Antibody Fv variants against a DUF3850 domain-containing protein

The site on this DUF3850 domain-containing protein poses an awkward chemical problem. Its strands mix acidic and basic side chains with only small hydrophobic patches, so a binder has to cover those patches while finding partners for the charges and backbone groups around them. All structures and binding changes here are computed, not measured at the bench.

Target sequence: MKVFTTSGLYEIREHRVKIFPSYFEAQVTNSKNFEIRKNDRNYQVGDLLILEEYDPTTENYTGREVHCLITYMTAFKQKPGYVVLGTRKLGTA

Starting Fv: VH: QVQLVQSGAEVKKPGSSVKVSCKASGGTFTSAFIHWVRQAPGQGLEWIGRIDTDDGLTNYNQKFKGRATITADKSTSTAYMELSSLRSEDTAVYYCARKEHNTAIGFQYWGQGTLVTVSS VL: QIQLTQSPSSLSASVGDRVTITCSASSSVLAIYWYQQKPGKAPKAWIYYTSFLASGVPSRFSGSGSGTDYTLTISSLQPEDFATYYCQQSFSGQETFGGGTKVEIK

Folding the sequences together gives this model.
């Protein structure tokens, strides 16, 4: 994905967030194409959302991540401060 | 405009500890990670660890886990890295670097570096 | 624990030459970052997320790659490009640097 800044390329916004293993698997298998998150990151459509798999039972990262593009966003009928982010998977490693 | 100013050079004996400070000015201290990276003379860059200045969570290179301790003080906008049980191979320039939470640019702001010399 | 291997470790080239530096990851990654460091100075962010230039980086620089293999290219080397270039990756809370490539101008 290429964007432009005032010097010819736009700066890419990025958010790295933890995701628990079961939700991670759902993103990998395309069973889940969204995230519900507290909007403490000022998410915007077009941002990169990097889902870093984190196992709370070992208190450590598992070594997998998914890169997503935020394609849609709504706070419709959410608790205050929460948003639904539509995601499109760009890659898994 | 973010600036990171590190504490001065130190000379240490093997077995002792060193604590390097990194004072931030400009920007919002709590909207970033502060990373610590070292560079031995004539060598490449080696990541030590990071702290999220918002919630205080740390993550370390396994090589340094147990010897490195990274902390932050929101009230003074200062991050610290302490390295214990020093050896001669820990002689290096130690940098702090700031990565904004919401940008992909990576380590955009760097301190001036702190030379730590470990010799008997 | 991803390792990054840079090649070559050093090179010498003339002004105007096309220079290519490679970075190979021990396992597949999704993006690579590049830093420029001049003697006695802290590194500078140079190329981020594989192919995007940091602010102020001349357009003669480019980055590309995917999977395990990434490159930094200088289309027409200039005297101010003398530096050491490091690749870097962020992955699952860990950061790794390559060993660096020193670029010298003949």
């Amino acid at each position: 994905m290429k964007v432009f800044t005032t010097s010819g390329l736009y700066e890419i916004r990025e958010h790295r967030v933890k995701i628990f293993p079961s939700y991670f698997e759902a993103q990998v298998t395309n069973s889940k194409n969204f995230e519900i998150r507290k909007n403490d990151r000022n998410y915007q459509v077009g941002d990169l959302l990097i889902l870093e798999e984190y196992d709370p039972t070992t208190e450590n990262y598992t070594g997998r991540e998914v890169h997503c593009l935020i394609t849609y966003m709504t706070a419709f009928k959410q608790k205050p401060g929460y948003v639904v982010l539509g995601t499109r998977k760009l890659g898994t490693a | 405009q973010v600036q990171l100013v590190q504490s001065g050079a130190e000379v240490k004996k093997p077995g002792s500890s060193v604590k390097v400070s990194c004072k931030a000015s400009g920007g919002t201290f709590t909207s970033a990670f502060i990373h610590w990276v070292r560079q031995a003379p004539g060598q490449g860059l080696e990541w030590i660890g990071r702290i999220d200045t918002d919630d205080g969570l740390t993550n370390y290179n396994q090589k340094f886990k147990g010897r490195a301790t990274i902390t932050a003080d929101k009230s003074t906008s200062t991050a610290y890295m302490e390295l214990s049980s020093l050896r001669s191979e820990d002689t290096a320039v130690y940098y702090c670097a700031r990565k904004e939470h919401n940008t992909a640019i990576g380590f955009q702001y760097w301190g001036q570096g702190t030379l730590v010399t470990v010799s008997s | 624990q991803i390792q990054l291997t840079q090649s070559p470790s050093s090179l010498s080239a003339s002004v105007g030459d096309r220079v290519t530096i490679t970075c190979s990851a021990s396992s597949s990654v999704l993006a690579i970052y590049w830093y420029q460091q001049k003697p006695g100075k802290a590194p500078k962010a140079w190329i981020y997320y594989t192919s995007f230039l940091a602010s102020g980086v001349p357009s003669r620089f480019s980055g590309s790659g995917s999977g395990t293999d990434y490159t930094l290219t200088i289309s027409s080397l200039q005297p101010e490009d003398f530096a050491t270039y490091y690749c870097q990756q962020s992955f699952s809370g860990q950061e790794t640097f390559g060993g660096g490539t020193k670029v010298e101008i003949k």

Numbering runs sequentially along each chain and follows no antibody scheme. Each step mutates the reference, meaning the best design so far, and is compared with it.

Step 1. The mutations are light-chain Y48→F/F52→I. Both original rings rest on target I12, and the tyrosine also hydrogen-bonds to its backbone. Modeling suggests that the binder loses a great deal of affinity, so the start remains the reference. No reliable pose emerges, and the lost hydroxyl, the lost ring or both could be responsible.

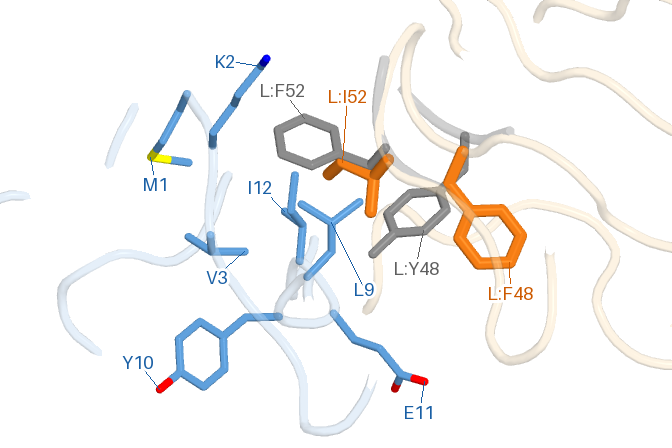
Light-chain Y48→F/F52→I laid onto the earlier pose near target V3 and I12, with old side chains gray, new ones orange and target residues blue. Throughout, dashed lines are the polar contacts of just the one model drawn; some don't hold up in repeat predictions, and the text doesn't count them.

Step 2. Heavy-chain A104→S comes with light-chain S55→G. The CDR-H3 alanine pairs backbones with target I12 and touches I12 and E14, while the light-chain serine has no steady contact. The variant gives a large predicted affinity loss. The new serine keeps those contacts and adds a hydrogen bond to target E14, but light-chain S92 loses its backbone bond to target E65. Burying a hydroxyl may be costly, or glycine may loosen CDR-L2.

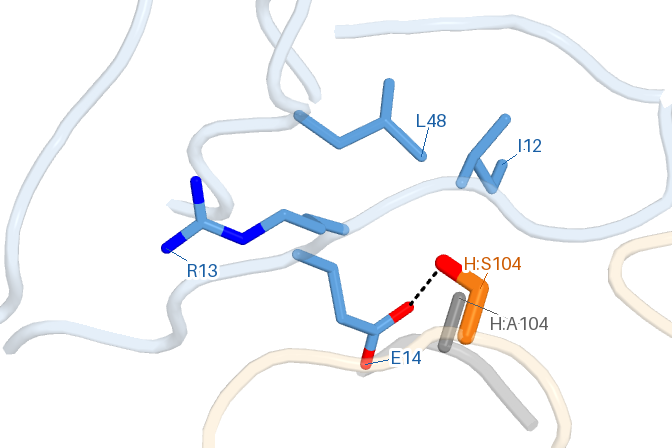
Heavy-chain A104→S beside target I12, E14 and L48.

Step 3. Light-chain L30→F/S92→T changes a leucine lying against target H67 and G91 to A93, and a serine contacting target Y61, G63 and E65. The computed call is favorable, and this becomes the reference. The phenylalanine meets target H67 and L90, while the threonine keeps the E65 bond and adds one to the G63 backbone. Heavy-chain D52 also gains a salt bridge to target R41. Either mutation may help seat the Fv.

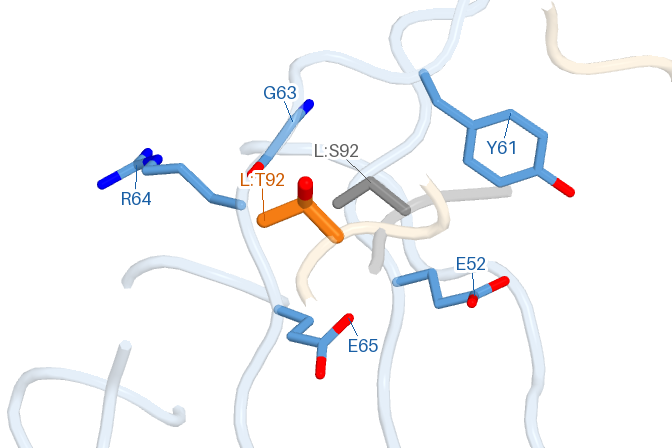
Light-chain S92→T beside target G63, R64 and E65.

Step 4. In light-chain A31→Y/T92→N, the alanine has no steady contact and the threonine touches target G63 to E65. If we introduce both, we expect steady binding, and the reference stays. The tyrosine hydrogen-bonds to target E14 and R16, and the asparagine to the target backbone at E53 and T62 to R64. These extra bonds bring no apparent net benefit.

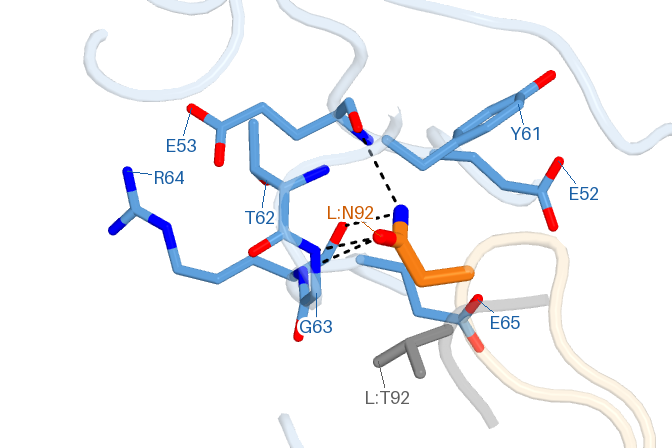
Light-chain T92→N among target E53, T62, G63 and R64.

Step 5. Light-chain T92→N now comes alone, replacing the same contacts with target G63 to E65. When it is applied, predicted binding weakens. The asparagine bonds as in step 4, but heavy-chain N102 loses its backbone bond to target E14, and heavy-chain F33 leaves target R16. The comparison suggests that light-chain Y31 offsets a cost in step 4.

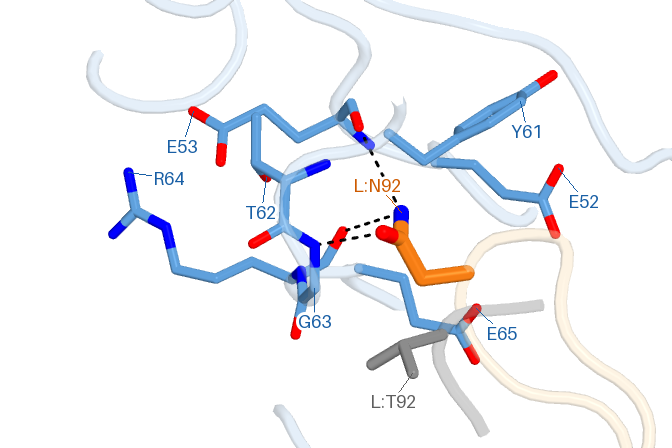
Light-chain T92→N near target E53 and Y61 to E65.

Step 6. Heavy-chain T103→Y is paired with light-chain F91→Y. The threonine shares a backbone hydrogen bond with target E14, and the phenylalanine touches target E65 and A93. Modeling suggests that the binder loses affinity, so neither is kept. Heavy-chain Y103 reaches target E11 and R13, while light-chain Y91 keeps only target E65. Salt bridges to target E14 and R41 disappear, which may outweigh the added packing.

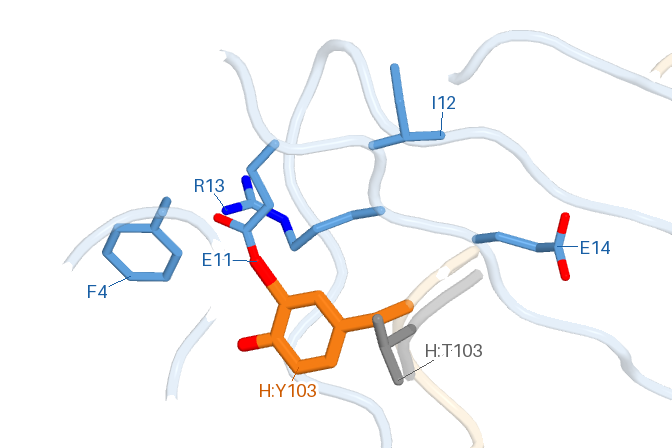
Heavy-chain T103→Y beside target E11, R13 and E14.

Step 7. Heavy-chain L57→G and light-chain F52→S shrink a leucine lying on target K18 and Y54 and a ring covering target I12. The result is a predicted affinity loss, and the reference stands. The glycine makes no steady contact and the serine only grazes target I12, so lost nonpolar burial at either site is a likely cause.

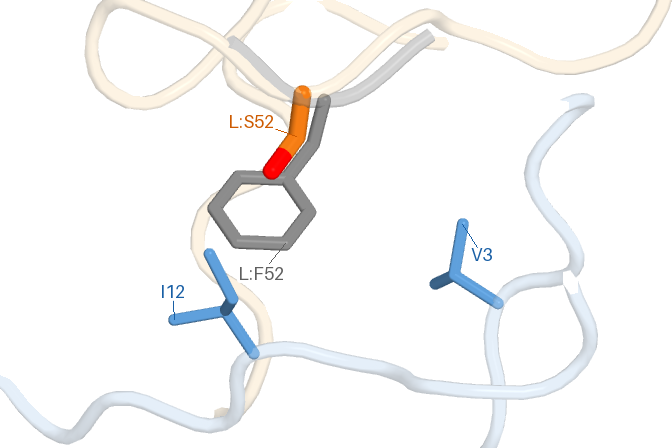
Light-chain F52→S near target V3 and I12.

Step 8. Light-chain F91→Q replaces the CDR-L3 ring that touches target E65 and A93. The computed call is neutral, and the reference is unchanged. Glutamine still lies against target E65, which suggests that the ring and its A93 contact are dispensable.

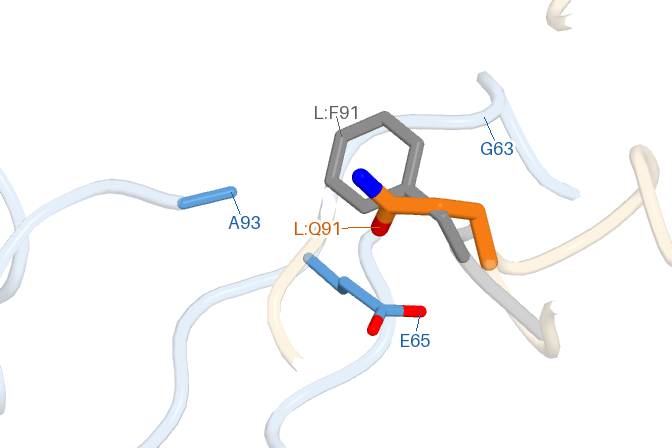
Light-chain F91→Q near target G63, E65 and A93.

Step 9. Light-chain A31→Y/F91→Q changes the alanine that lacks a partner and the ring on target E65 and A93. If we introduce the pair, we expect tighter binding, and it becomes the reference. The tyrosine again hydrogen-bonds to target E14 and R16, and heavy-chain H101 gains a bond to target R41. Since the glutamine alone is neutral, the tyrosine probably drives the gain. Its hydroxyl can both donate and accept, which suits an acid next to a base.

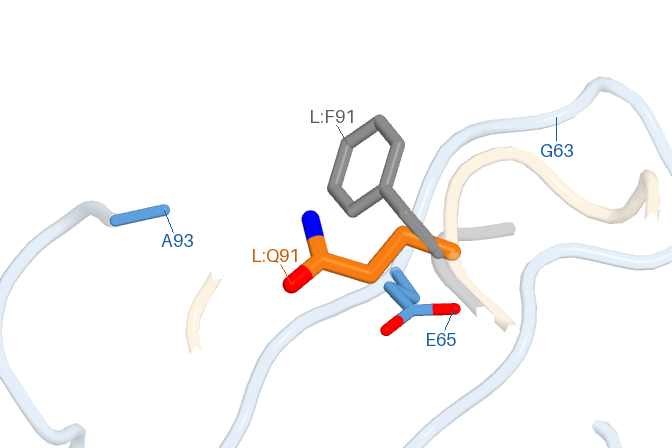
Light-chain F91→Q with target G63, E65 and A93.

Step 10. Light-chain T92→N is tried in this background, where the threonine only brushes target G63 and E65. When it is applied, predicted binding strengthens, and the mutation is carried forward. The asparagine restores a backbone hydrogen bond to target E65 as light-chain Q91 loses contact there. In step 5 the threonine already makes that bond, which may explain why the same mutation fares differently.

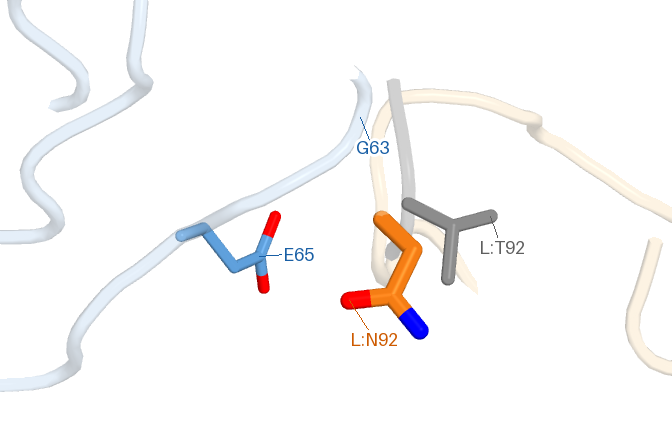
Light-chain T92→N beside target G63 and E65.

Step 11. Heavy-chain R50→K/H101→R changes an arginine salt-bridged to target E52 and a histidine that touches and hydrogen-bonds to target R41. Modeling suggests a large loss of affinity, and both are dropped. The lysine has no steady contact, the new arginine puts positive charge beside target R41, and heavy-chain D52 loses its bridge there. Lost ion pairs and repulsion could both contribute.

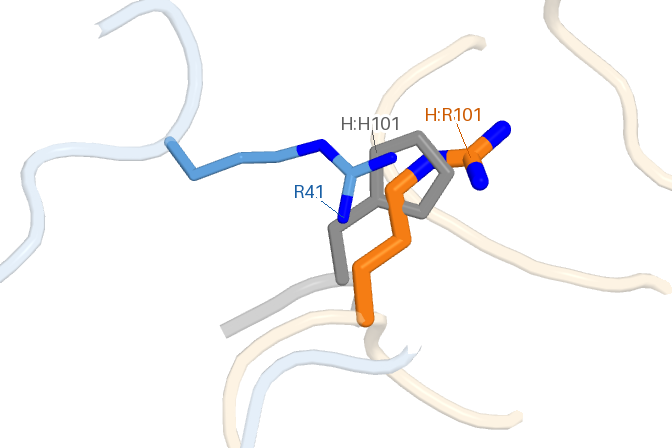
Heavy-chain H101→R beside target R41.

Step 12. Heavy-chain H101→Y comes with light-chain F30→L. The histidine engages target R41, and the phenylalanine now spans target H67 and G91 to A93. This variant shows a predicted affinity loss and is set aside. The tyrosine touches target R41 without a hydrogen bond, and the leucine reaches only target H67. This step alone cannot separate the two effects.

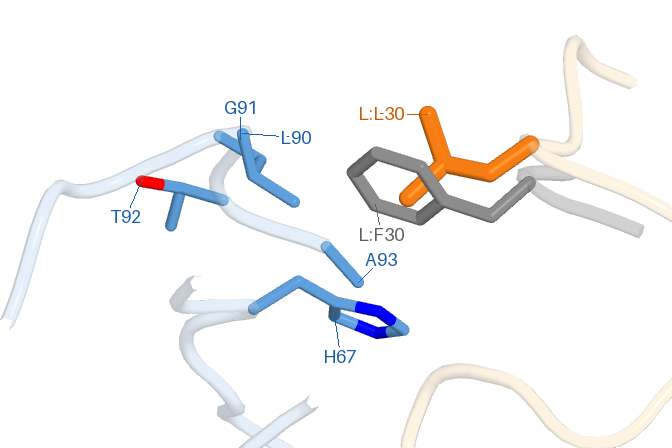
Light-chain F30→L near target H67 and L90 to A93.

Step 13. Heavy-chain H101→Y alone replaces the histidine bonded to target R41. The computed call is neutral, so the reference stays. The ring remains against target R41, and a new salt bridge from heavy-chain D55 to target K18 may offset the one heavy-chain D52 loses. This points to light-chain F30→L as the liability in step 12.

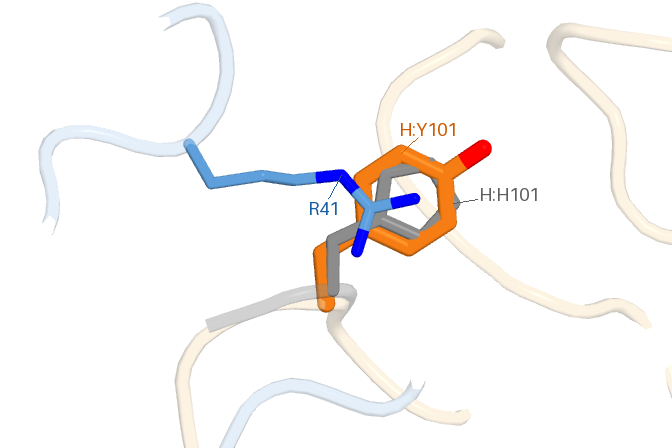
Heavy-chain H101→Y beside target R41.

Step 14. Heavy-chain T103→M and light-chain F30→L replace the threonine paired with the target E14 backbone and the ring over target H67 and G91 to A93. If we introduce them, we expect looser binding, and neither is kept. The methionine touches target E11 but lacks the backbone bond, and the leucine retains only target H67 and A93. Either loss could matter.

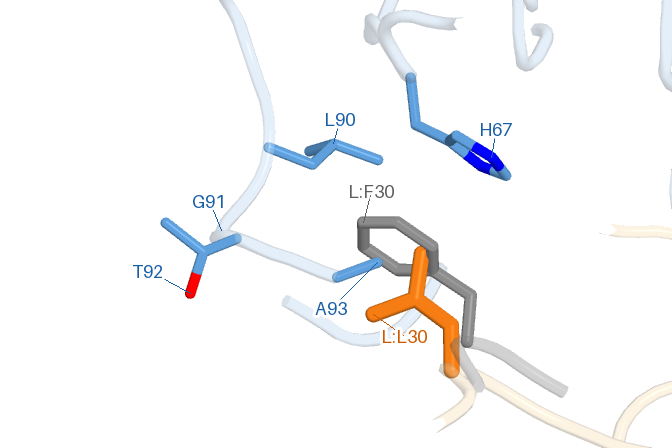
Light-chain F30→L with target H67, G91, T92 and A93.

Step 15. Heavy-chain K99→H accompanies light-chain F30→L, changing the lysine salt-bridged to target E14 and the same CDR-L1 ring. When both are applied, predicted binding weakens, and the reference holds. The histidine scarcely reaches target E14 and the leucine touches only target H67. A shorter, mostly neutral side chain is probably a poor partner for glutamate, although the leucine could account for the drop itself.

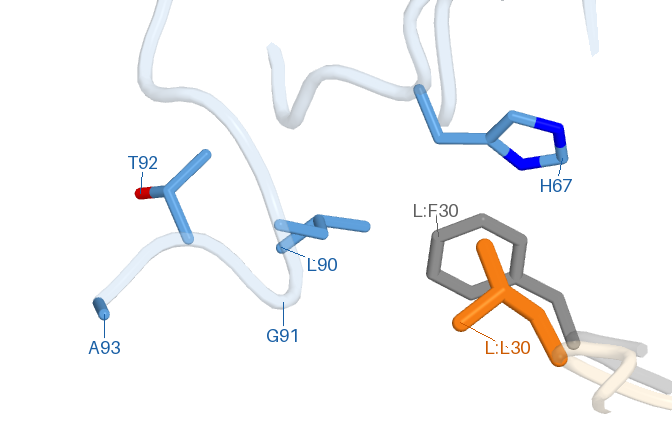
Light-chain F30→L beside target H67 and L90 to A93.

Step 16. Heavy-chain L57→I is combined with light-chain L53→I. The first leucine lies against target K18, Y54 and Y61, and the second has no steady contact. Modeling suggests that the binder retains its affinity, leaving the reference in place. Heavy-chain I57 covers the same residues, so this patch appears to accept either aliphatic shape.

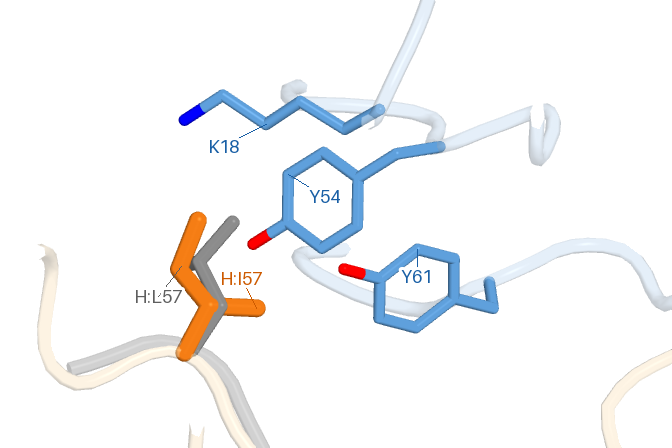
Heavy-chain L57→I among target K18, Y54 and Y61.

Step 17. Light-chain F30→L/F52→N replaces the ring over target H67 and G91 to A93 and the ring on target I12. The outcome is a predicted affinity loss, and the pair is dropped. The leucine keeps only target H67, and the asparagine hardly meets I12. Both sites lose nonpolar cover, which probably explains the result.

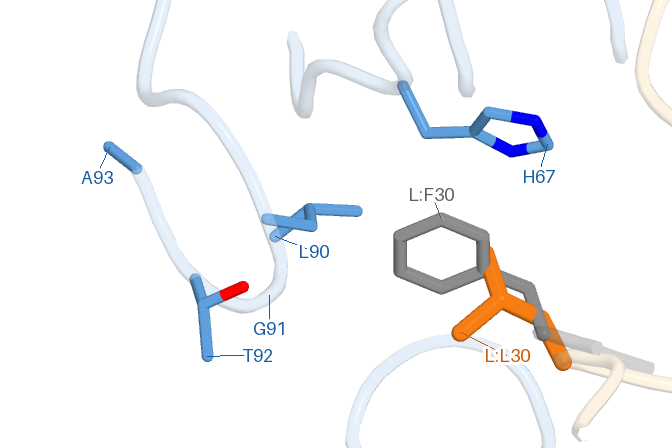
Light-chain F30→L near target H67, G91, T92 and A93.

Step 18. Heavy-chain R50→K/H101→Y alters the partners of target E52 and R41. The computed call is strongly unfavorable, and the reference stays. The tyrosine still touches target R41, but the lysine loses the E52 bridge and merely grazes target Y61. Because the tyrosine alone is neutral, the lysine is the likely cause, perhaps lacking arginine's reach and hydrogen-bond geometry.

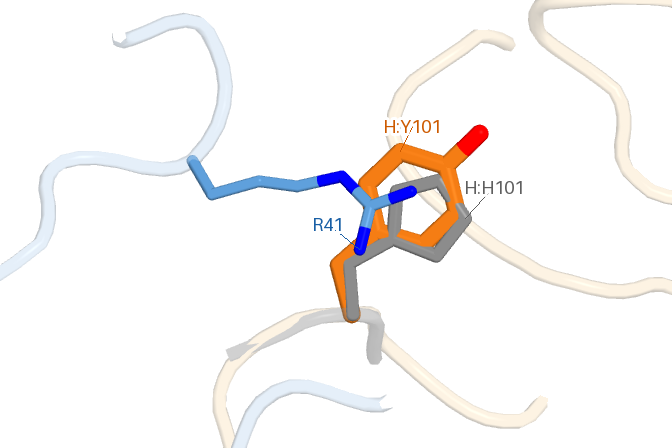
Heavy-chain H101→Y next to target R41.

The best design overall is the step 10 variant, light-chain L30→F/A31→Y/F91→Q/S92→N with the heavy chain unchanged. It is predicted to bind far better than the start, through a confidently modeled interface.

Final Fv: VH: QVQLVQSGAEVKKPGSSVKVSCKASGGTFTSAFIHWVRQAPGQGLEWIGRIDTDDGLTNYNQKFKGRATITADKSTSTAYMELSSLRSEDTAVYYCARKEHNTAIGFQYWGQGTLVTVSS VL: QIQLTQSPSSLSASVGDRVTITCSASSSVFYIYWYQQKPGKAPKAWIYYTSFLASGVPSRFSGSGSGTDYTLTISSLQPEDFATYYCQQSQNGQETFGGGTKVEIK

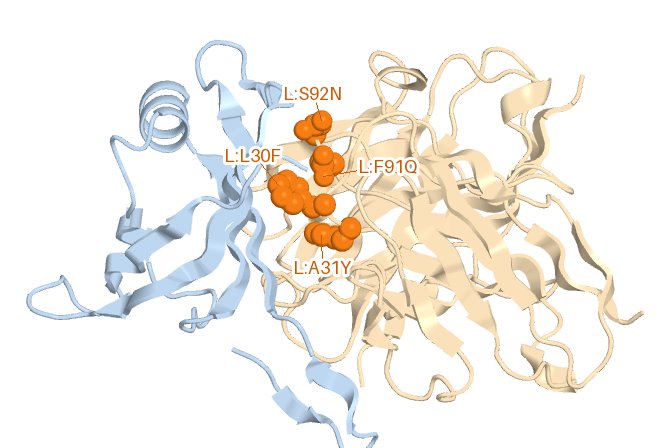
The final complex, with the target pale blue, the binder pale orange and side chains that differ from the start as orange spheres.

The predictions favor aromatic cover at light-chain 30, over target H67 and the C-terminal loop, and keeping light-chain Y48 and F52 around target I12. They also favor an aliphatic side chain at heavy-chain 57. Among the polar contacts, they prefer arginine at heavy-chain 50 for target E52 and tyrosine at light-chain 31 for target E14 and R16. Asparagine at light-chain 92 helps only in the background carrying light-chain Y31 and Q91. Heavy-chain K99, T103 and A104 look worth keeping along target I12 to E14, though that evidence comes from paired mutations.

There is room for phenylalanine or glutamine at light-chain 91, and for histidine or tyrosine at heavy-chain 101. The predictions argue against shrinking the side chains that cover the nonpolar patches, placing positive charge beside target R41, and assuming that lysine can stand in for arginine.